# Swapping side chains on a minibinder for the ferric uptake regulation protein

The starting design was an 87-residue helical minibinder that rested its second and third helices against the ferric uptake regulation protein from Bacillota. All structures and outcomes described here were predicted by computer and judged at the interface, with nothing measured.

Target sequence: MAEYETKQKRILLDFLRAHPDRGFSVEELYSALCEAGPIEQVPGKSTIYRFIPKLVSEGLVKRFSGEHGRQFAYQIVSCDHCDAHLHLKCTACGGLYHMDHAVSERIMNEVLSRSNFSLDEKETVLFGVCNGCKERRKE

Starting binder: MPELEELKRIEEEHPEEAGEMVKMIIDILEAALEDPDANWELYEEALEEVLISESEKTDSPKALRIFRRILEIAKRRMRRMRRRKNQ

Binder helix 2 lay along the target helix carrying Ser46, Tyr49, Arg50 and Lys54. Binder helix 3 ran from the target's Pro53, Val56 and Ser57, past its strand residues Arg63 and Tyr74, to its Arg70–Phe72 loop and Glu27. Each candidate carried one or two binder swaps and was compared with the working design, the best so far, replacing it only by outperforming it.

## The rim of the interface

The first candidate was A31D, at a helix 2 alanine that rested on the target's Arg50. It underperformed in silico. Asp31 kept that contact and formed a salt bridge with the target's Lys54, but the binder's Asp35 lost its own bridge and packing there. The new acid probably just displaced an existing partner.

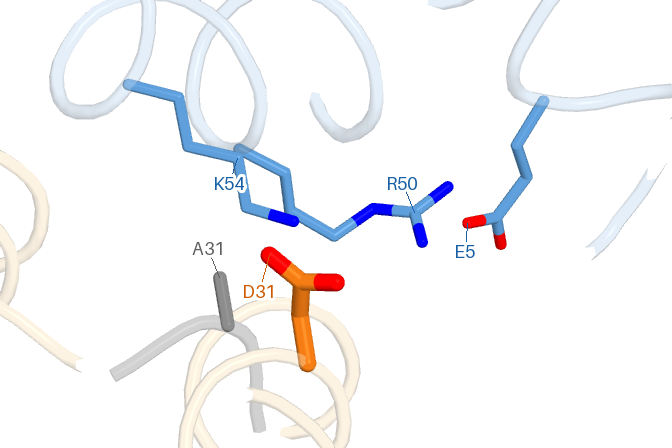
A31D with target Glu5, Arg50 and Lys54; close-ups show the old side chain in gray, the new one in orange and target residues in blue. Dashes in these pictures mark polar contacts in a single prediction; some don't hold up in repeat predictions, and the text doesn't count them.

Next came E34N/E56R. The binder's Glu34 had no stable target contact, and its Glu56 hydrogen-bonded to the target's Gln71. The pair underperformed the working design. Asn34 remained out of contact and Arg56 kept the hydrogen bond, so the contacts did not explain the drop.

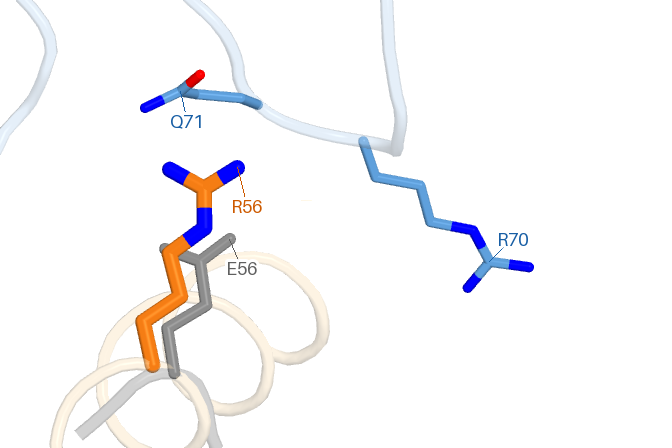
E56R with target Arg70 and Gln71.

K57F replaced a binder lysine that bridged to the target's Glu27 but also sat near its positively charged Lys45. In silico, this was a draw. Phe57 leaned on Glu27, and the binder's Glu54 picked up a salt bridge with Lys45, plausibly offsetting the one lost.

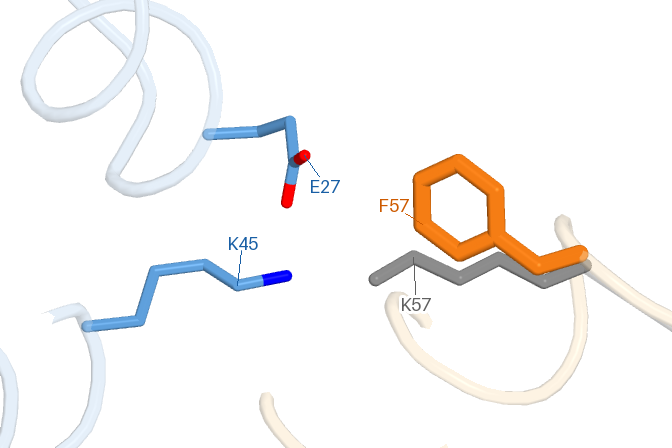
K57F with target Glu27 and Lys45.

## The face around the target's Tyr49

E45M/E49F changed two helix 3 acids. Binder Glu45 had bridged to the target's Arg63, while binder Glu49 lay against target Tyr49, Phe72 and Tyr74 and hydrogen-bonded to the last. This candidate underperformed by a wide margin. Met45 touched the target's Pro53, and Phe49 spread over its Tyr49, Ile52, Pro53, Arg63 and Tyr74. The binder shifted, and its Asp35 left the target's Lys54. Added hydrophobic surface apparently could not make up for the lost polar anchors.

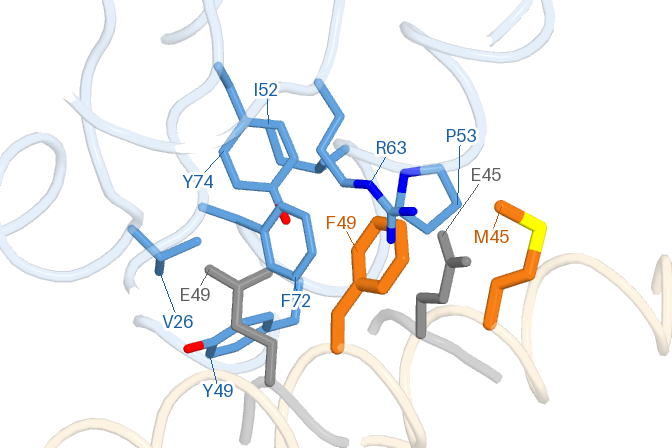
E45M/E49F with target residues including Tyr49, Pro53, Arg63 and Tyr74.

A31Y/E49R altered the binder alanine on the target's Arg50 and the glutamate bonded to its Tyr74. It heavily underperformed in silico, and no reliable placement of the binder emerged. Either bulk at 31 or a positive charge at 49, not far from the target's Arg63, could have been responsible.

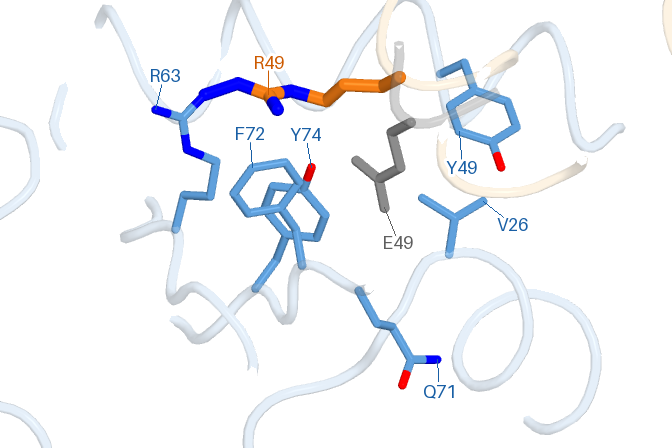
E49R with target residues including Tyr49, Arg63, Phe72 and Tyr74.

K23E reversed the charge of a binder lysine that only grazed the target's Ser46. The candidate performed on a par with the working design. Glu23 made the same faint contact, suggesting that charge mattered little this far out.

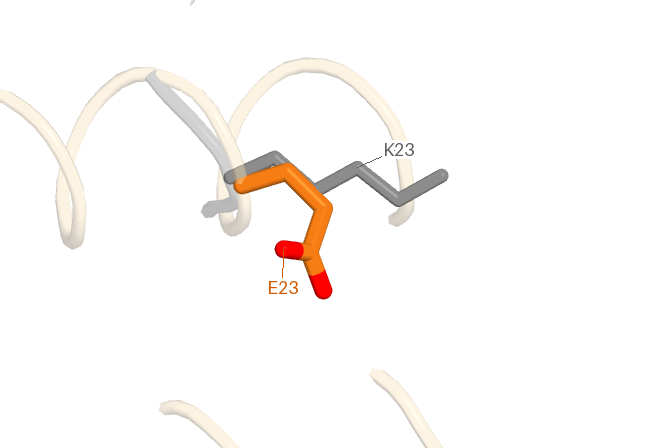
K23E, with no target residue near enough to be drawn.

In M24D/A46W, the binder's methionine had lain on target Ser46 and Tyr49, and its alanine had just brushed target Tyr49 and Pro53. The combination underperformed in silico. Asp24 bridged to the target's Lys45 but approached its negative Glu27. Trp46 reached target Val26, Tyr49, Ile52, Pro53 and Tyr74, hydrogen-bonding to Tyr74. The binder moved, losing its Asp27 bond to target Ser46 and its Asp35 bridge to target Lys54. The large ring may have pried it out of position, though losing the methionine could also have hurt.

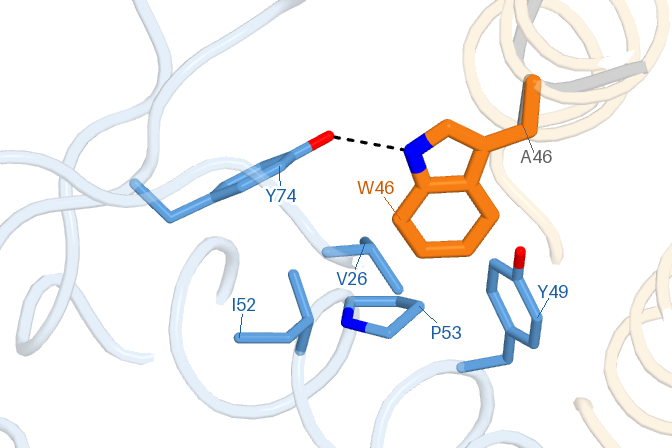
A46W with target Val26, Tyr49, Ile52, Pro53 and Tyr74, the old binder overlaid on the new pose.

K23Y/E49K combined the peripheral lysine near target Ser46 with the glutamate seated among the target's aromatic rings. It underperformed severely, and the binding arrangement could not be predicted with confidence. Both candidates with a positive residue at binder position 49 had now ended this way, casting suspicion on that charge, although each carried a second swap.

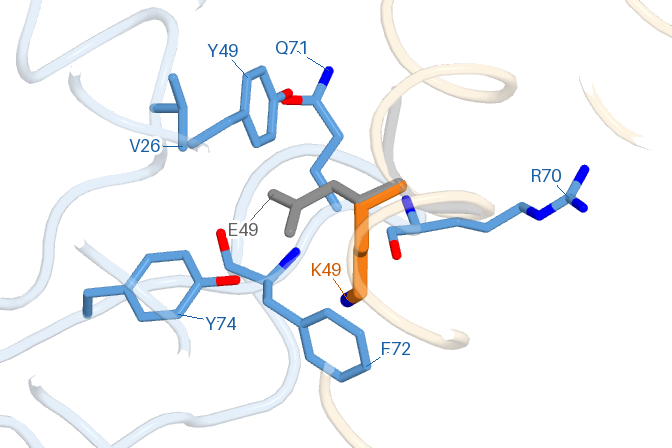
E49K with target residues including Tyr49, Phe72 and Tyr74, the variant overlaid on the earlier design's pose.

E49D/F67M shortened that same Tyr74-bonded glutamate and replaced a phenylalanine in binder helix 4 that had no lasting target contact. This pair outperformed in silico and became the working design. Asp49 still touched target Tyr49 and Phe72 and bonded to Tyr74, and it added a hydrogen bond to the Phe72 backbone. The binder's Ile52 and Ser53 settled against target Gln71, and its Glu45 against target Arg63. The shorter acid likely drew the helix closer. Met67 stayed out of contact, but its contribution was not tested separately.

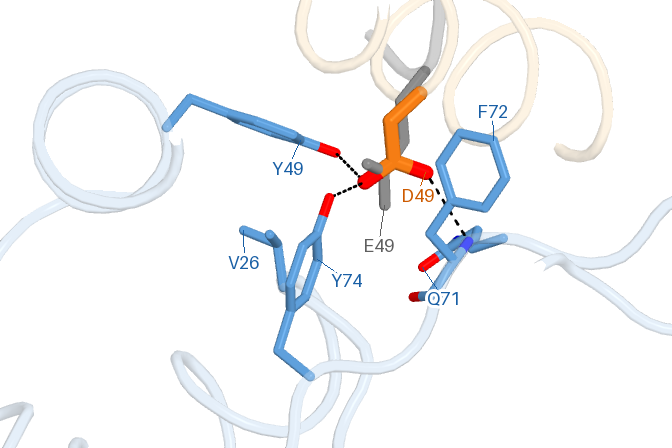
E49D with target residues including Tyr49, Gln71, Phe72 and Tyr74.

D49N/K57L neutralized both that binder aspartate, with its bonds to target Phe72 and Tyr74, and the lysine bridging to target Glu27. The result greatly underperformed the working design. Asn49 retained the Tyr74 bond and the Phe72 packing but lost the backbone bond and its contact with target Tyr49. Leu57 found no regular partner. Giving up polar links at two sites may have been too much, but the blame could not be divided.

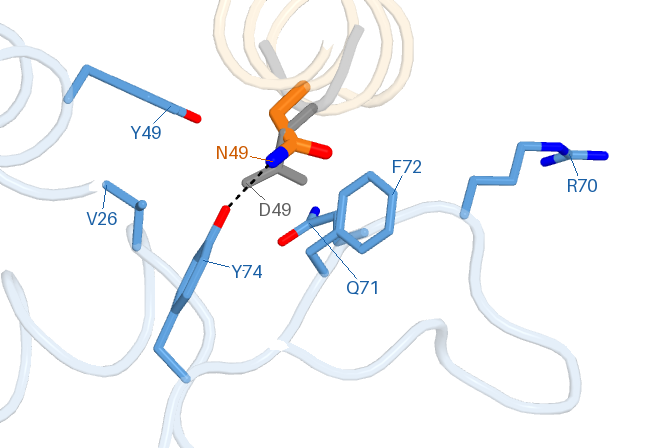
D49N with target residues including Tyr49, Phe72 and Tyr74.

## Along binder helix 3

L42F/E54K changed a binder leucine covering target Pro53, Val56 and Ser57, and a glutamate uncomfortably near target Glu27. In silico, it underperformed. Phe42 covered the same residues, while Lys54 now sat close to the target's Lys45. One repulsion seemed to have been traded for another, with no new contact from the larger ring.

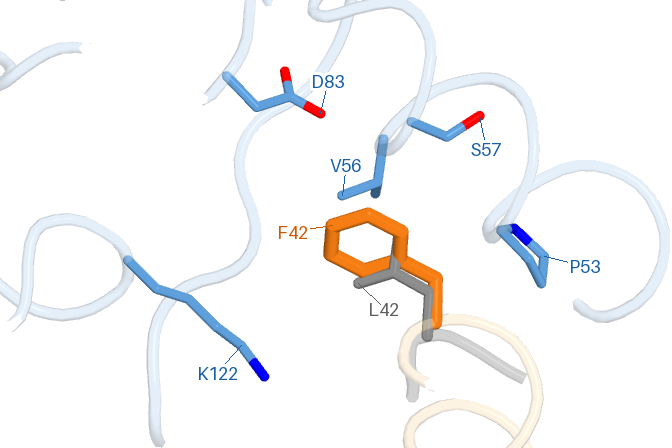
L42F with target residues including Pro53, Val56 and Ser57.

D49I, made alone, removed the binder carboxylate that bonded to the target's Tyr74 and Phe72 backbone. It roughly matched the working design, which kept Asp49. Ile49 lay against target Tyr49, Pro53 and Phe72. Elsewhere, the binder's Glu20 gained a bridge to target Lys45 as its Asp35 lost the one to target Lys54. Compact hydrophobic packing could apparently stand in for the hydrogen bonds, so a negative charge was not essential here.

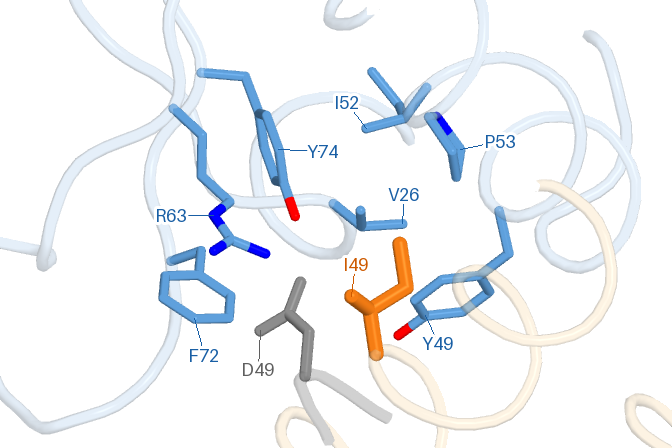
D49I with target residues including Tyr49, Pro53, Phe72 and Tyr74.

V50I/S53G involved a binder valine resting on target Tyr49 and a serine that, in the working design, touched and hydrogen-bonded to target Gln71. The candidate outperformed in silico, and both swaps were carried forward. Ile50 stayed on Tyr49, while Gly53 hardly met the target's Glu27 or Gln71. Binder Asp49 lost its bond to target Tyr74 but gained a backbone hydrogen bond to Gln71. Binder Ile28 and Glu45 also reached target Arg50 and Phe72, respectively. Glycine usually costs helix stability, but here it may have let the surfaces close together, and the larger isoleucine may have helped too.

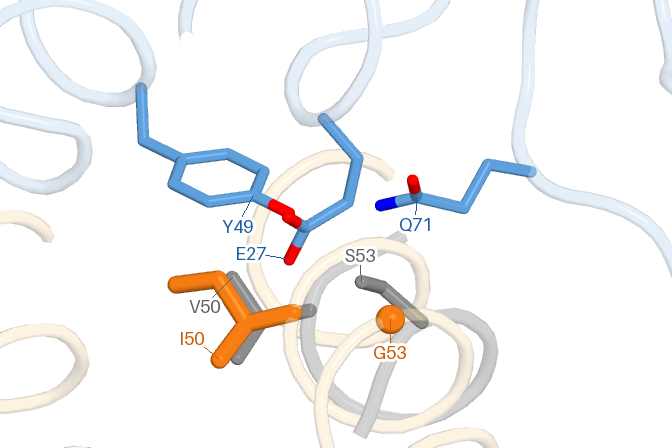
V50I/S53G with target Glu27, Tyr49 and Gln71.

G53F put an aromatic ring where that glycine had skimmed the target's Glu27 and Gln71. It underperformed dramatically. Phe53 pressed against target Glu27, Lys45 and Gln71, but binder Asp49 lost its hold on Gln71 and binder Glu45 left target Phe72. The ring probably acted as a wedge between surfaces that needed to be close.

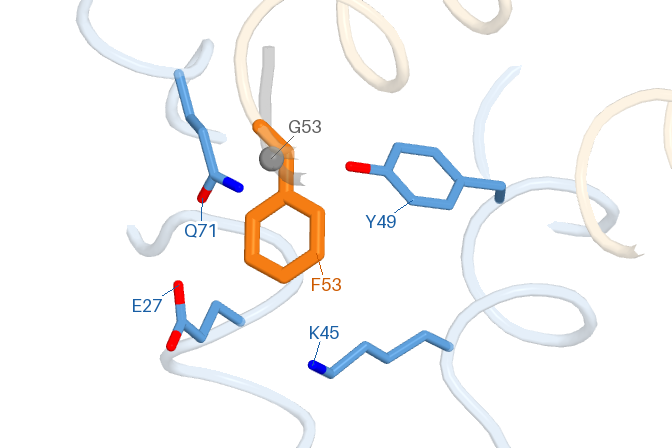
G53F with target Glu27, Lys45, Tyr49 and Gln71.

A46T modestly enlarged the binder alanine that lightly touched target Tyr49 and Pro53. This single swap outperformed the working design in silico and was kept. Thr46 nestled against Tyr49 and hydrogen-bonded to the target's Arg63, and binder Asp49 regained its bond to target Tyr74. With a methyl for the ring and a hydroxyl for the arginine, threonine seemed to suit this mixed pocket without the displacement seen in the tryptophan candidate.

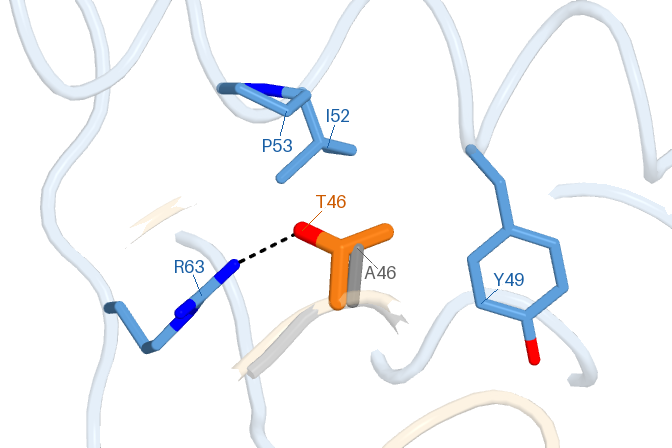
A46T with target Tyr49, Ile52, Pro53 and Arg63.

## Near the target's Arg63 and Arg50

E45L replaced a binder glutamate that by now formed salt bridges with both Arg63 and Lys122 of the target. The comparison came out level. Leu45 lay against target Arg63 and Phe72, and that packing presumably compensated for the bridges.

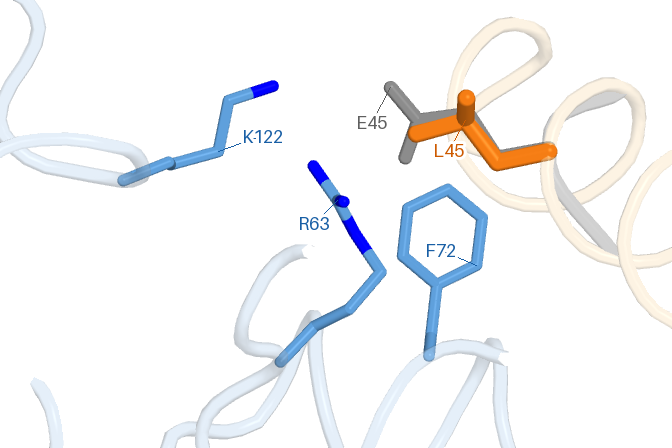
E45L with target Arg63, Phe72 and Lys122.

A31D was then tried on the updated working design, where the alanine still rested on target Arg50. This time it neither outperformed nor underperformed. Asp31 bridged to Arg50 itself, and binder Asp35 lost its packing on target Lys54 but kept the salt bridge. Less competition for that lysine may explain why the earlier penalty disappeared.

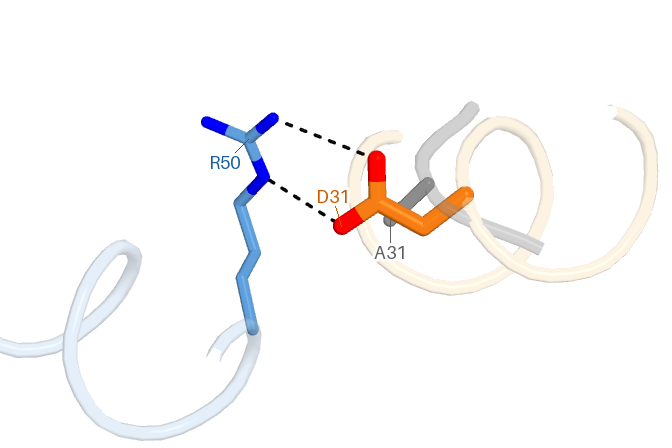
A31D with target Arg50.

E45W offered a much larger side chain in place of the glutamate bridging target Arg63 and Lys122. Performance in silico was essentially unchanged. Trp45 rested on Arg63, again suggesting that packing on this arginine could substitute for pairing with its charge.

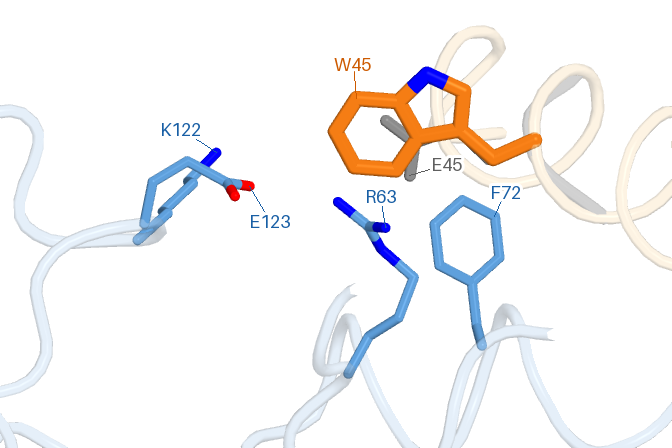
E45W with target Arg63, Phe72, Lys122 and Glu123.

L42W/E45I changed that doubly bridged glutamate along with the binder leucine on target Pro53, Val56 and Ser57. Together, the swaps underperformed. Ile45 touched target Arg63 and Phe72, as leucine had, while Trp42 kept Pro53 and Val56 but exchanged Ser57 for Arg63. Binder Asp35 came away from target Lys54, and binder Tyr43 from Pro53. Since position 45 had tolerated other hydrophobic residues, the tryptophan's bulk was the likelier cause.

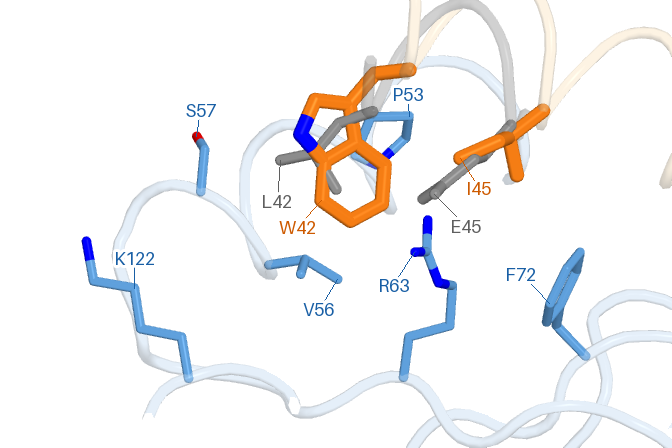
L42W/E45I with target residues including Pro53, Val56, Ser57 and Arg63.

## What this target wants from a binder

The best design overall carried A46T/E49D/V50I/S53G/F67M. It far outperformed the start in silico, and its interface was predicted with confidence.

Final binder: MPELEELKRIEEEHPEEAGEMVKMIIDILEAALEDPDANWELYEETLEDILIGESEKTDSPKALRIMRRILEIAKRRMRRMRRRKNQ

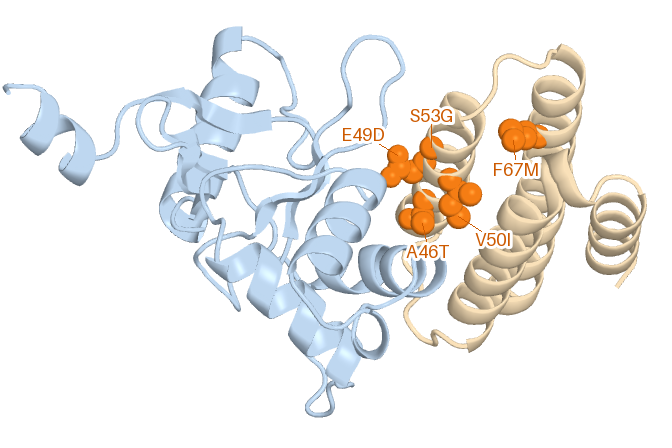
The whole final complex, with the target in pale blue, the binder in pale orange and side chains that differ from the start as orange spheres.

The predictions favored a close fit of compact side chains around the target's Tyr49, which was covered by binder Met24, Ile28, Thr46, Asp49 and Ile50. At binder position 46 they favored a small residue able to hydrogen-bond to target Arg63. At 49 they favored a short acid reaching target Tyr74 and the Gln71–Phe72 loop, though isoleucine did about as well. Position 53 was best left tiny, and leucine sufficed at 42 for the target's Pro53–Ser57 patch.

At the rim, the favored design kept binder Asp27 bonded to target Ser46, and binder Asp35, Glu54 and Lys57 paired with target Lys54, Lys45 and Glu27, respectively. Binder positions 23, 45 and 57 each tolerated a very different side chain without a predicted gain.

The clearest thing to avoid was a bulky ring at binder position 53. Positive charge at 49, aromatic residues at 42, 46 or 49, and an acid at 31 that competed with Asp35 also looked unfavorable, although all but the last were seen only in paired swaps. Extra contacts made by a large side chain often came at the price of others the binder already had.